# Designing a Minibinder for a GAF Domain-Containing Protein

The target is the GAF domain-containing protein from Saccharopolyspora shandongensis.

Target sequence: MKTMSIRGLGAPPDDPEKAAGEEAARQHRLRALGITAQPDREFDEIAHGLARALGTPHAMVNVFLDQTQVFIGLHTPSMQHSLVLHDTARMSRIMSRDKGFCPLTVRRRVPLAIKNVFGVPLFASNDVVDRFQVQTYLGAPLIDHTGTALGTTCVVGNEPRDWQQSHVELIKSTARDVLDLMYQRRQR

Starting minibinder, the first incumbent: MEIKYTKKEIIKLIKWVLKNVLITEKGREALEFFLEMLEKSGNGDEYNDEDKEIVKKVFKVIDKEDV

Co-folded model of the target and the binder:
């Protein structure tokens, strides 16, 4: 047999009914937490703090809402900086569900730290990589107290990074802060 | 839908992960062992039963390795 069918990096789920149940649970949890596609100052501040702490041009609080990725918290270069064409394009708050590395982080349910994305085989996030010149990624999943993966907290950068355990612990701690904020906001 | 991988594509993926993804020392050692076994397989580009089991273990490491 010359090929093998495998649930790999970027591969779709191997059980469509299980995947549909997980998706329904995610949408139910997001609605119950009052999470919408609206930008949010408090989540933006978490993203700004993360970007400063890790020294990256982008940081996001990303939820998998309906059939999209929504950056409810976003740190991205200013408009004037984005117009300097050799550095970094600005991220929009809406991304197709299948783009970037956050779908993989959600499926893994543990942090993902990619030092250098160059030459990544077999999964096509190429237009995001090329458009934003992404070279590195660090993300942690947002798994709520019911065990439902809601999205990620993540950073991307334009240079390879030698991610360390301390960076992973920081983004995991930030993911906990995001979840705590979601719970506190619901109580208001 | 599953992605169909040749044995060469799996070897390329393992090498890329070892170079570019932060993993534990135990995960690294496991992937290096599995890579060696796949490269030493006498079946060329075709999977034998041992290769298939190795690939399942590779993805178990890649998909679930915490740091």
């Amino acid at each position: 047999m010359k090929t093998m069918s495998i649930r790999g990096l970027g591969a779709p789920p191997d059980d469509p009914e299980k995947a549909a149940g997980e998706e329904a649970a995610r949408q139910h949890r997001l609605r119950a937490l009052g999470i919408t596609a609206q930008p949010d100052r408090e989540f933006d501040e978490i993203a700004h703090g993360l970007a400063r702490a890790l020294g990256t041009p982008h940081a996001m609080v990303n939820v998998f809402l309906d059939q999209t990725q929504v950056f409810i918290g976003l740190h991205t270069p200013s408009m004037q900086h984005s117009l300097v064409l050799h550095d970094t394009a600005r991220m929009s708050r809406i991304m197709s569900r299948d783009k970037g590395f956050c779908p993989l982080t959600v499926r893994r349910r543990v942090p993902l730290a990619i030092k250098n994305v160059f030459g990544v085989p077999l999964f096509a996030s190429n237009d995001v990589v090329d458009r934003f010149q992404v070279q590195t990624y660090l993300g942690a999943p947002l798994i709520d107290h019911t065990g439902t993966a809601l999205g990620t907290t993540c950073v991307v950068g334009n240079e390879p990074r030698d991610w360390q355990q301390s960076h992973v612990e920081l983004i995991k701690s930030t993911a906990r802060d995001v979840l705590d904020l979601m719970y506190q906001r619901r109580q208001r | 839908m599953e992605i169909k991988y040749t044995k060469k594509e799996i070897i390329k993926l393992i090498k890329w992960v070892l170079k570019n993804v932060l993993i534990t020392e135990k995960g690294r050692e496991a992937l290096e062992f599995f890579l060696e076994m796949l490269e030493k397989s006498g079946n060329g580009d075709e999977y034998n039963d041992e290769d298939k089991e190795i690939v399942k273990k590779v993805f178990k490491v890649i998909d679930k390795e915490d740091v």

Every structure and every binding outcome below is computed; no laboratory affinity measurement supports them.

## First Helix, Tyr47 Loop and Third Helix

### Round 1

Problem: What happens with Glu9Ser, Val21Asn and Tyr47Glu together? On the binder's first helix, Glu9 packs against target Leu122. Val21, in the following loop, lies at the edge of contact with target Leu112, Ala113 and Ile114. Tyr47, in a later loop, pairs backbone to backbone with target Met1 and covers Lys2, Thr3 and Met4.

Solution: The trio is predicted to be highly damaging, so the incumbent stays. The model gives no reliable placement for the variant, so its new contacts cannot be read. Perhaps Asn21 and Glu47 are too polar for places where Val and Tyr offered more nonpolar surface, but the round cannot separate the three mutations.

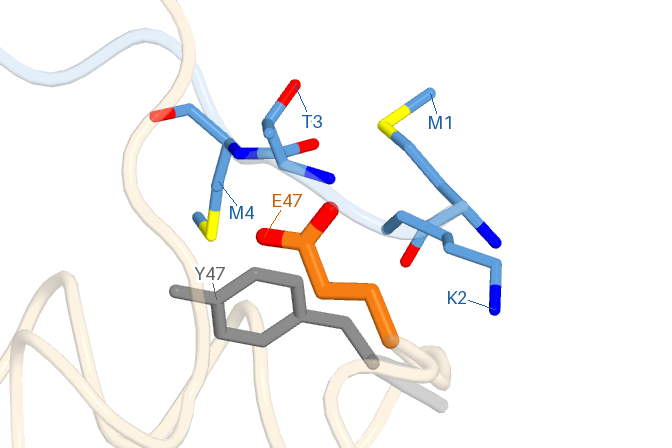
Tyr47Glu, with the old side chain gray, the new one orange and target Met1, Lys2, Thr3 and Met4 blue; the variant is laid onto the earlier design's pose. Only one of the repeated predictions is pictured each time, with dashes for its possible hydrogen bonds; only those that persist from model to model count as bonds in the text.

### Round 2

Problem: How does the third helix respond to Phe59His and Lys64Ser? Phe59 packs on target Ile6 and Gly8, while Lys64 makes only marginal contact with target Arg108 and Val110.

Solution: The pair ranks better and becomes the incumbent. The His59 side chain hydrogen-bonds to the backbone of target Gly10 and rests on Gly10 and Ala11; Ser64 stays marginal, near Val110. Elsewhere, binder Tyr5 and Tyr47 lose their backbone pairings with target Met4 and Met1, and Tyr47 leaves Lys2. One possible benefit is the removal of Lys64's positive charge from beside Arg108.

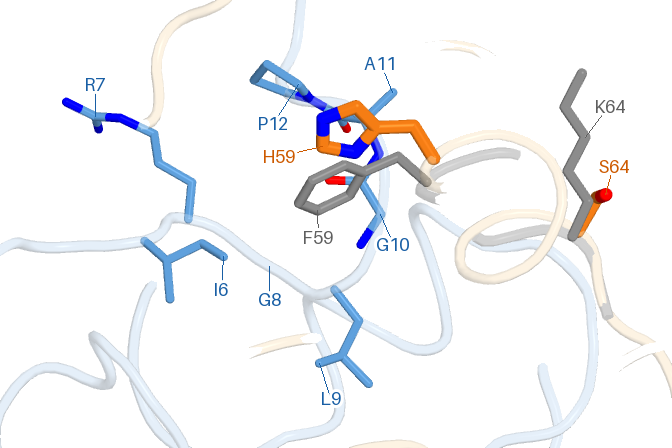
Phe59His and Lys64Ser, with target Ile6, Arg7, Gly8, Leu9, Gly10, Ala11 and Pro12.

## First Strand and First Helix

### Round 3

Problem: Can the incumbent take Tyr5Leu, Lys12Glu and His59Met? Tyr5, on the first strand, packs on target Ile6 and Leu122. Lys12, on the first helix, grazes target Pro121, and His59 holds Gly10 as before.

Solution: This variant is expected to be a weaker binder, and the incumbent is kept. Leu5 regains the backbone pairing with Met4 and stays on Ile6, but loses Leu122. Glu12 has no lasting contact, Met59 moves to Ile6, and binder Leu13 and Trp16 both lose Pro121. Leu is smaller than Tyr and may cover too little here, though three mutations share the result.

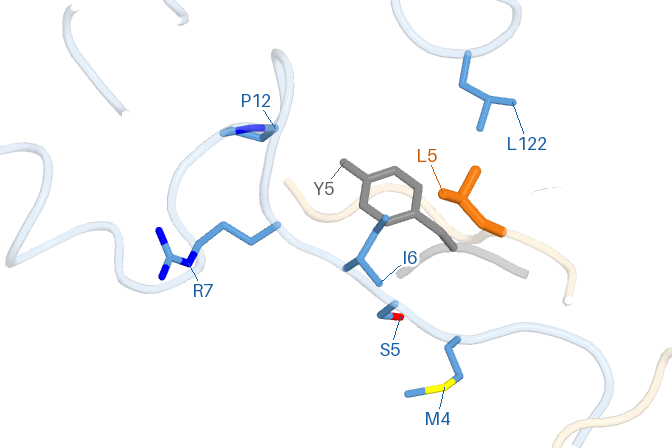
Tyr5Leu, with target Met4, Ser5, Ile6, Arg7, Pro12 and Leu122.

### Round 4

Problem: What do the charge-bearing mutations Lys4Glu, Glu9Arg and Asp63Glu do? Lys4, on the first strand, lies marginally near target Pro12. Glu9 packs on Leu122, and Asp63, on the third helix, forms a salt bridge with target Arg107.

Solution: Predicted affinity is lower, so none of the three is carried forward. Glu4 gains a hydrogen bond to target Thr3, and Arg9 shifts to Phe123. Glu63 packs on Ala11 and Arg107 without the salt bridge: the charge is the same, but the longer side chain may suit this spot less well.

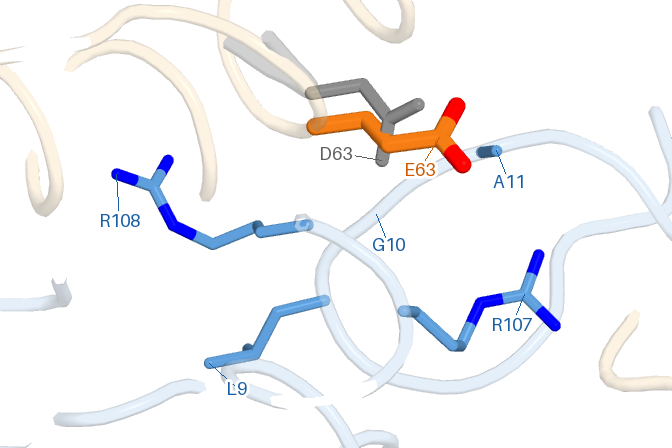
Asp63Glu, with target Leu9, Gly10, Ala11, Arg107 and Arg108.

### Round 5

Problem: Are Glu9Pro, Leu13Tyr and Val67Ala compatible with the interface? Glu9 touches Leu122, and Leu13, one helical turn further on, packs on Pro121. Val67, at the binder's C-terminus, hydrogen-bonds through its backbone to target Gln165 and packs on Val168.

Solution: The combination is predicted to impair binding severely, leaving the incumbent in place. No trustworthy pose emerges, so the replacement contacts are unknown. Tyr13 is bulkier and more polar than Leu, which may not suit the site beside Pro121, but any of the three could be responsible.

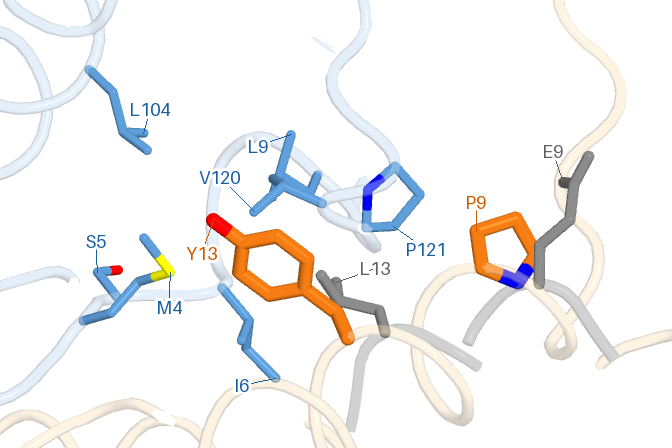
Leu13Tyr and Glu9Pro, with target Met4, Ser5, Ile6, Leu9, Leu104, Val120 and Pro121.

## Val21 Loop and C-Terminal Tail

### Round 6

Problem: Do larger side chains work in Val21Met, Asp66Tyr and Val67Tyr? Val21 skims Leu112, Ala113 and Ile114. In the tail, Asp66 packs on target Val110, and Val67 holds Gln165 and Val168.

Solution: The variant ranks worse than the incumbent, which stands. Met21 does pack on Leu112, but Tyr66 and Tyr67 find no stable partner. Binder Glu9 also loses Leu122, and Glu65 its backbone hydrogen bond to Arg108. Two bulky Tyr residues may simply be too large for the tail's position.

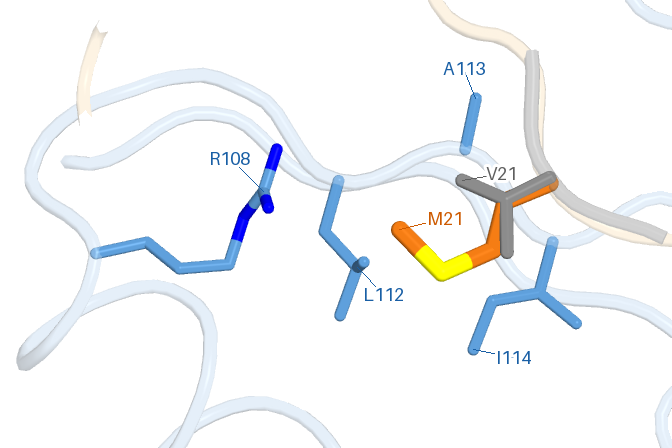
Val21Met, with target Arg108, Leu112, Ala113 and Ile114.

### Round 7

Problem: What follows from Ile23Leu, Glu65Asn and Val67Pro? Ile23, in the loop after the first helix, has no steady target contact. Glu65 hydrogen-bonds through its backbone to Arg108, and Val67 keeps its tail contacts with Gln165 and Val168.

Solution: Together these mutations are predicted to be advantageous, and all three join the incumbent. Leu23 still touches nothing steadily, while Asn65 and Pro67 preserve the contacts of their predecessors. Farther away, Tyr5 regains its pairing with Met4, and Tyr47 settles on Thr3 and Met4. The local contacts do not explain the gain.

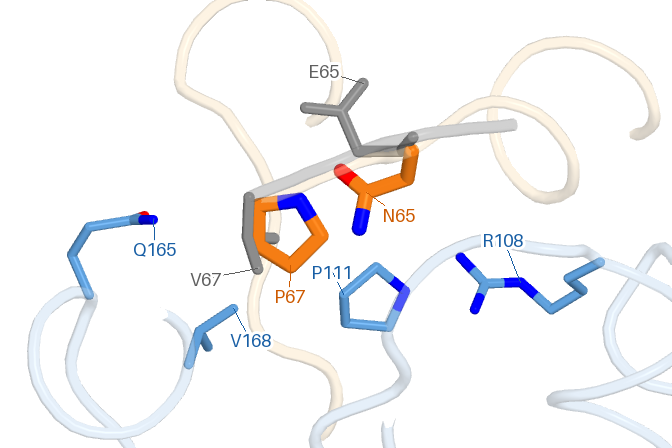
Val67Pro and Glu65Asn, with target Arg108, Pro111, Gln165 and Val168.

## First Strand, Asn20 and Residue 59

### Round 8

Problem: How does the incumbent fare with Ile3Trp, His59Ser and Ile62Val? Ile3 pairs backbone to backbone with target Ile6. His59 bonds to and packs on Gly10, and Ile62, also on the third helix, hydrogen-bonds through its backbone to Arg108.

Solution: The trio is predicted to be tolerated, with a ranking about level, so the incumbent remains. Trp3 exchanges the Ile6 pairing for a backbone hydrogen bond to Thr3 and packing on Thr3 and Met4. Ser59 keeps the side-chain hydrogen bond to Gly10's backbone, and Val62 keeps Arg108 while adding Leu9. Leu13 and Trp16 lose Pro121, so gains and losses may roughly cancel.

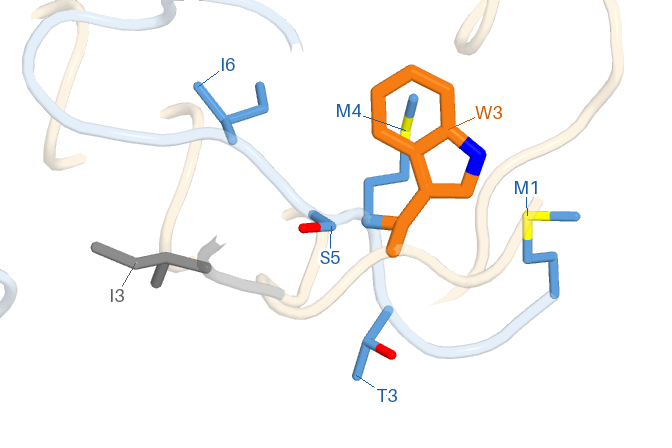
Ile3Trp, with target Met1, Thr3, Met4, Ser5 and Ile6; the old binder is laid onto the new pose.

### Round 9

Problem: What if Ile3Gln, Asn20Met and Asn65Gln are combined? Ile3 pairs with Ile6. Asn20, near the end of the first helix, pairs through its backbone with target Lys115 and packs on Asn116. Asn65 uses its backbone to hold Arg108.

Solution: Predicted affinity is much lower, and the incumbent stays. Met20 and Gln65 retain their contacts, but Gln3 has none that last. Tyr5 loses its Met4 pairing and Tyr47 its packing on Thr3 and Met4, despite a new salt bridge between binder Asp66 and target Lys172. Gln is more polar than Ile, which may suit this strand poorly.

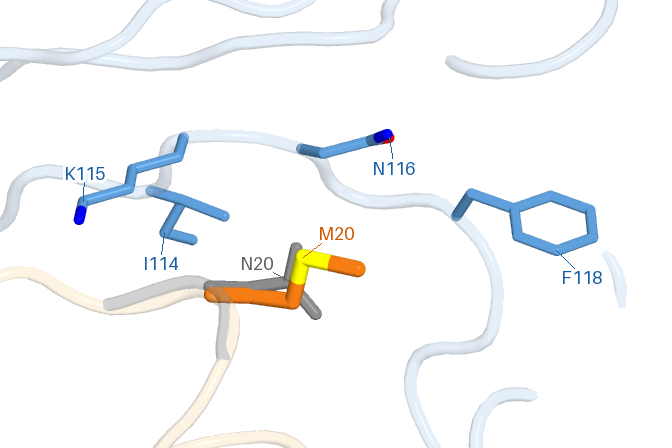
Asn20Met, with target Ile114, Lys115, Asn116 and Phe118.

### Round 10

Problem: What do Glu2Tyr, Phe33Glu and His59Met bring? Glu2, on the first strand, packs on target Ser5. Phe33, on the second helix, has no steady target contact, and His59 holds Gly10.

Solution: The new variant is expected to be a stronger binder and becomes the incumbent with all three mutations. Tyr2 spreads over Ser5, Ile6, Arg7 and Asp14 and hydrogen-bonds to Asp14. Glu33 remains without contact, and Met59 trades Gly10 for Ile6. Lys4 now meets Thr3, Glu46 meets Met1, and Asp63 bridges to Arg107. Tyr2's larger surface is a plausible contributor, though not an isolated one.

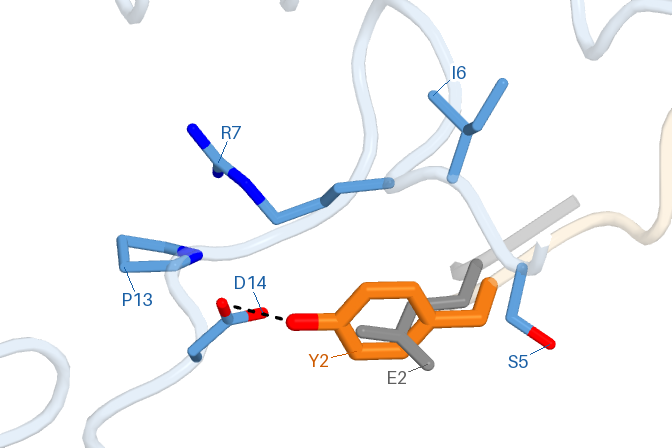
Glu2Tyr, with target Ser5, Ile6, Arg7, Pro13 and Asp14.

## Both Ends of the Interface

### Round 11

Problem: Can Tyr2Phe, Asn20Asp and Asp63Pro replace the incumbent's residues? Tyr2 has its broad contacts and the Asp14 hydrogen bond, Asn20 holds Lys115 and Asn116, and Asp63 is bridged to Arg107.

Solution: The set ranks far worse, and the incumbent is retained. With no dependable pose, the new contacts stay unknown. Pro63 removes the negative charge facing Arg107, which may contribute, but the blame cannot be divided.

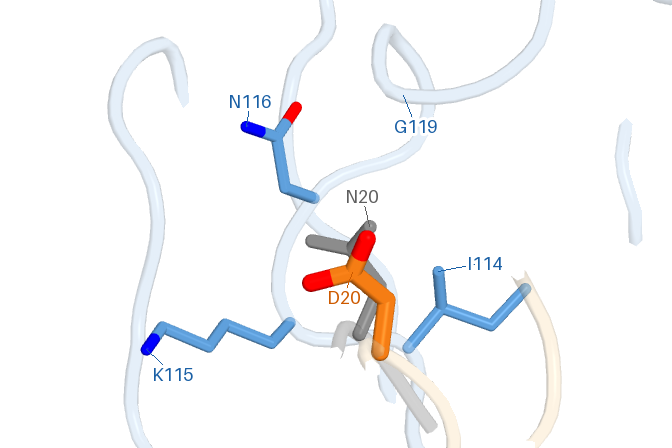
Asn20Asp, with target Ile114, Lys115, Asn116 and Gly119.

### Round 12

Problem: What is the effect of Tyr2Phe with Tyr47Pro? Tyr2 covers Ser5, Ile6, Arg7 and Asp14, while Tyr47 pairs with Met1 and packs on Lys2, Thr3 and Met4.

Solution: Binding is predicted to be essentially unchanged, and the incumbent stays. Yet Phe2 packs only on Asp14 and Pro47 only on Met4, while Lys4 loses Thr3 and Asp63 its salt bridge. The contacts do not show why so many losses leave the ranking level.

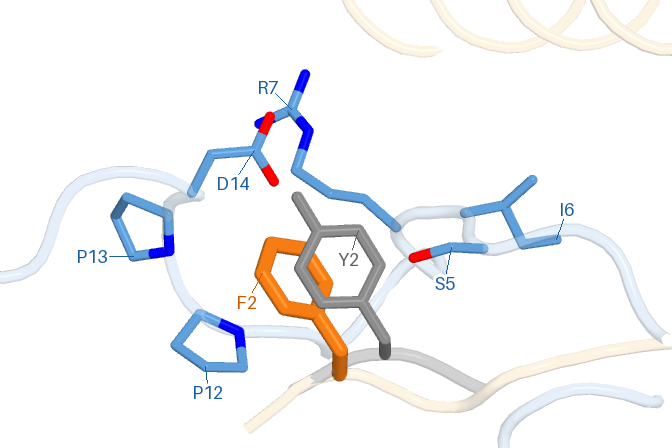
Tyr2Phe, with target Ser5, Ile6, Arg7, Pro12, Pro13 and Asp14.

### Round 13

Problem: How much trimming is possible with Ile10Ala, Glu46Val and Ile62Val? Ile10, on the first helix, packs on Ile6. Glu46, beside Tyr47, packs on Met1 and Lys2, and Ile62 holds Arg108 through its backbone.

Solution: This combination is predicted to be strongly damaging; the incumbent is unchanged. Ala10 reaches Met4 instead of Ile6, Val46 has no steady contact, and Val62 only skims Arg108. Tyr2 loses Ile6 and Asp14, and Ile3 its pairing, although Asp66 gains a salt bridge to Lys172. Ala's small size may leave the first helix poorly packed.

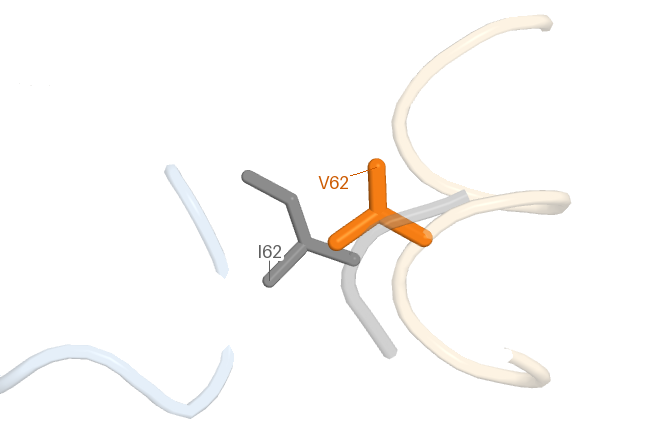
Ile62Val, with the old binder laid onto the new pose; no target residue is close enough to be drawn.

### Round 14

Problem: Do Met1Trp and Asn20Leu fit? Binder Met1 lies loosely near target Ile6, Arg7, Gly8, Ala11 and Pro12, and Asn20 contacts Lys115 and Asn116.

Solution: The double mutant is expected to be a much weaker binder, so the incumbent holds. The whole pose shifts: Trp1 finds no stable contact, Leu20 keeps the Lys115 pairing but loses Asn116, and Tyr2 loses Ser5, Ile6 and Asp14. Leu22 gains Gln164. Nonpolar Leu may be a poor match for polar Asn116.

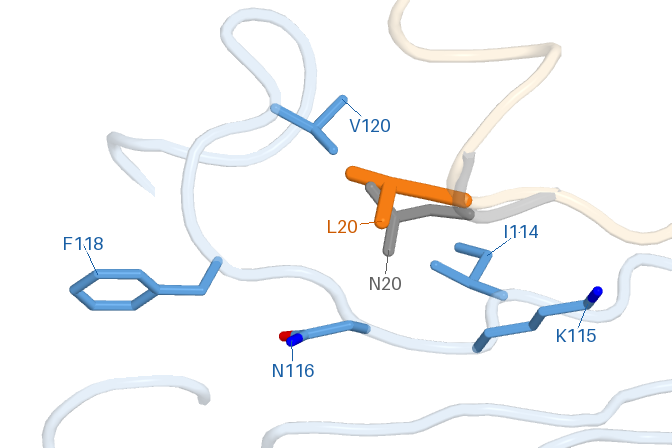
Asn20Leu, with target Ile114, Lys115, Asn116, Phe118 and Val120.

### Round 15

Problem: What becomes of the interface with Tyr47His, Asp63Ile and Asp66Glu? Tyr47 covers Lys2, Thr3 and Met4 and pairs with Met1. Asp63 bridges to Arg107, and Asp66 packs on Val110.

Solution: Predicted affinity drops sharply, and the incumbent is kept. His47 and Glu66 have no lasting contacts, and Ile63 packs on Leu9 and Arg107. Met59 gains Leu9, but Tyr2 loses Asp14, Lys4 loses Thr3 and Glu46 loses Met1. Ile63 cannot offer Arg107 a charge, one possible cause among three mutations.

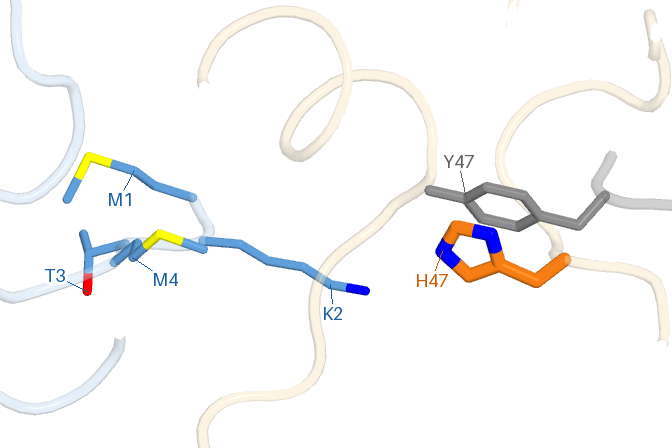
Tyr47His, with target Met1, Lys2, Thr3 and Met4.

### Round 16

Problem: Are Tyr5Met, Val21Met and Ile62Leu interchangeable with the originals? Tyr5 pairs with Met4 and packs on Ile6 and Leu122, Val21 grazes Leu112, Ala113 and Ile114, and Ile62 holds Arg108 through its backbone.

Solution: They are predicted to impair binding, and the incumbent stays. All three new residues keep the old contacts. Elsewhere, Ile3 gains Leu122 and Leu22 gains Gln164, while Val55 loses Ile6 and Asp63 its salt bridge. The contacts at the mutated positions therefore do not account for the result.

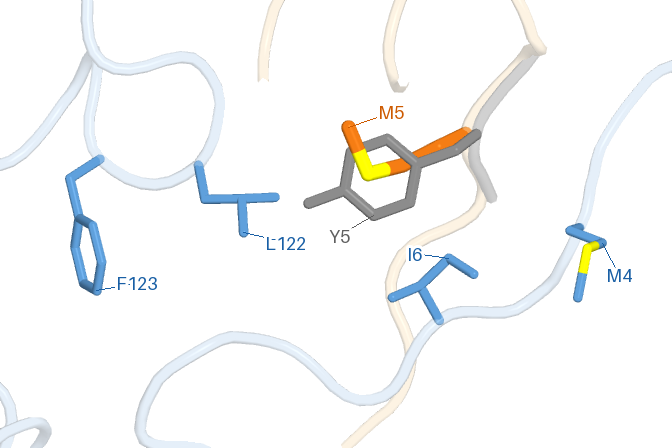
Tyr5Met, with target Met4, Ile6, Leu122 and Phe123.

The overall best is the round 10 design, which carries Glu2Tyr, Ile23Leu, Phe33Glu, Phe59Met, Lys64Ser, Glu65Asn and Val67Pro relative to the start and ranks far better than it.

Final design: MYIKYTKKEIIKLIKWVLKNVLLTEKGREALEEFLEMLEKSGNGDEYNDEDKEIVKKVMKVIDSNDP

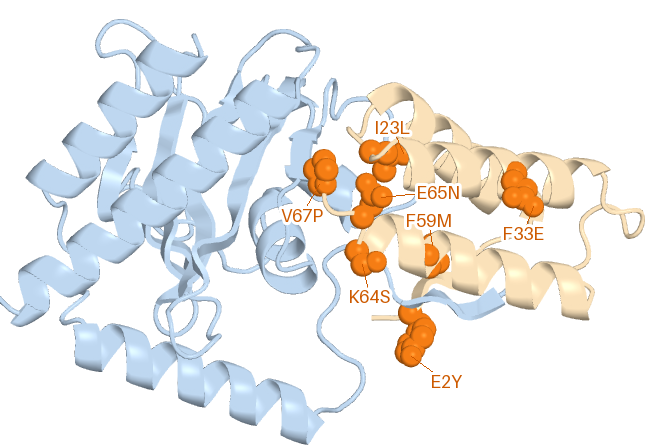
The whole final complex, with the target pale blue, the binder pale orange and the side chains that differ from the start shown as orange spheres.

## What This Target Wants from a Binder

The predictions favor a first strand that lies along target Met4 to Ile6. Position 2 suits a large aromatic: Tyr arrives in a better-ranked round, and Phe appears in one level round and one much worse. Position 3 holds on with Ile or Trp, while Gln appears only in a poor round. Tyr is favored at position 5, since the rounds with Leu and Met both rank worse.

On the first helix, nonpolar Leu13 and Trp16 meet the surface around Pro121, and Trp16 is never varied. Asn20 is best kept: Met, Asp and Leu all appear in much worse rounds. At position 47, Tyr is the safe choice and Pro is tolerated in one pair, while Glu and His accompany large losses.

On the third helix, position 59 is permissive, accepting His, Ser or Met in rounds that hold level or improve. An acid at 63 suits Arg107, with Asp preferred over Glu, though the salt bridge can vanish without a change in rank. In the tail, compact Pro67 is favored over Tyr or Ala. Above all, avoid polar swaps at nonpolar contacts and bulky residues in the tail. Because nearly every round mixes mutations, these are leanings rather than isolated effects.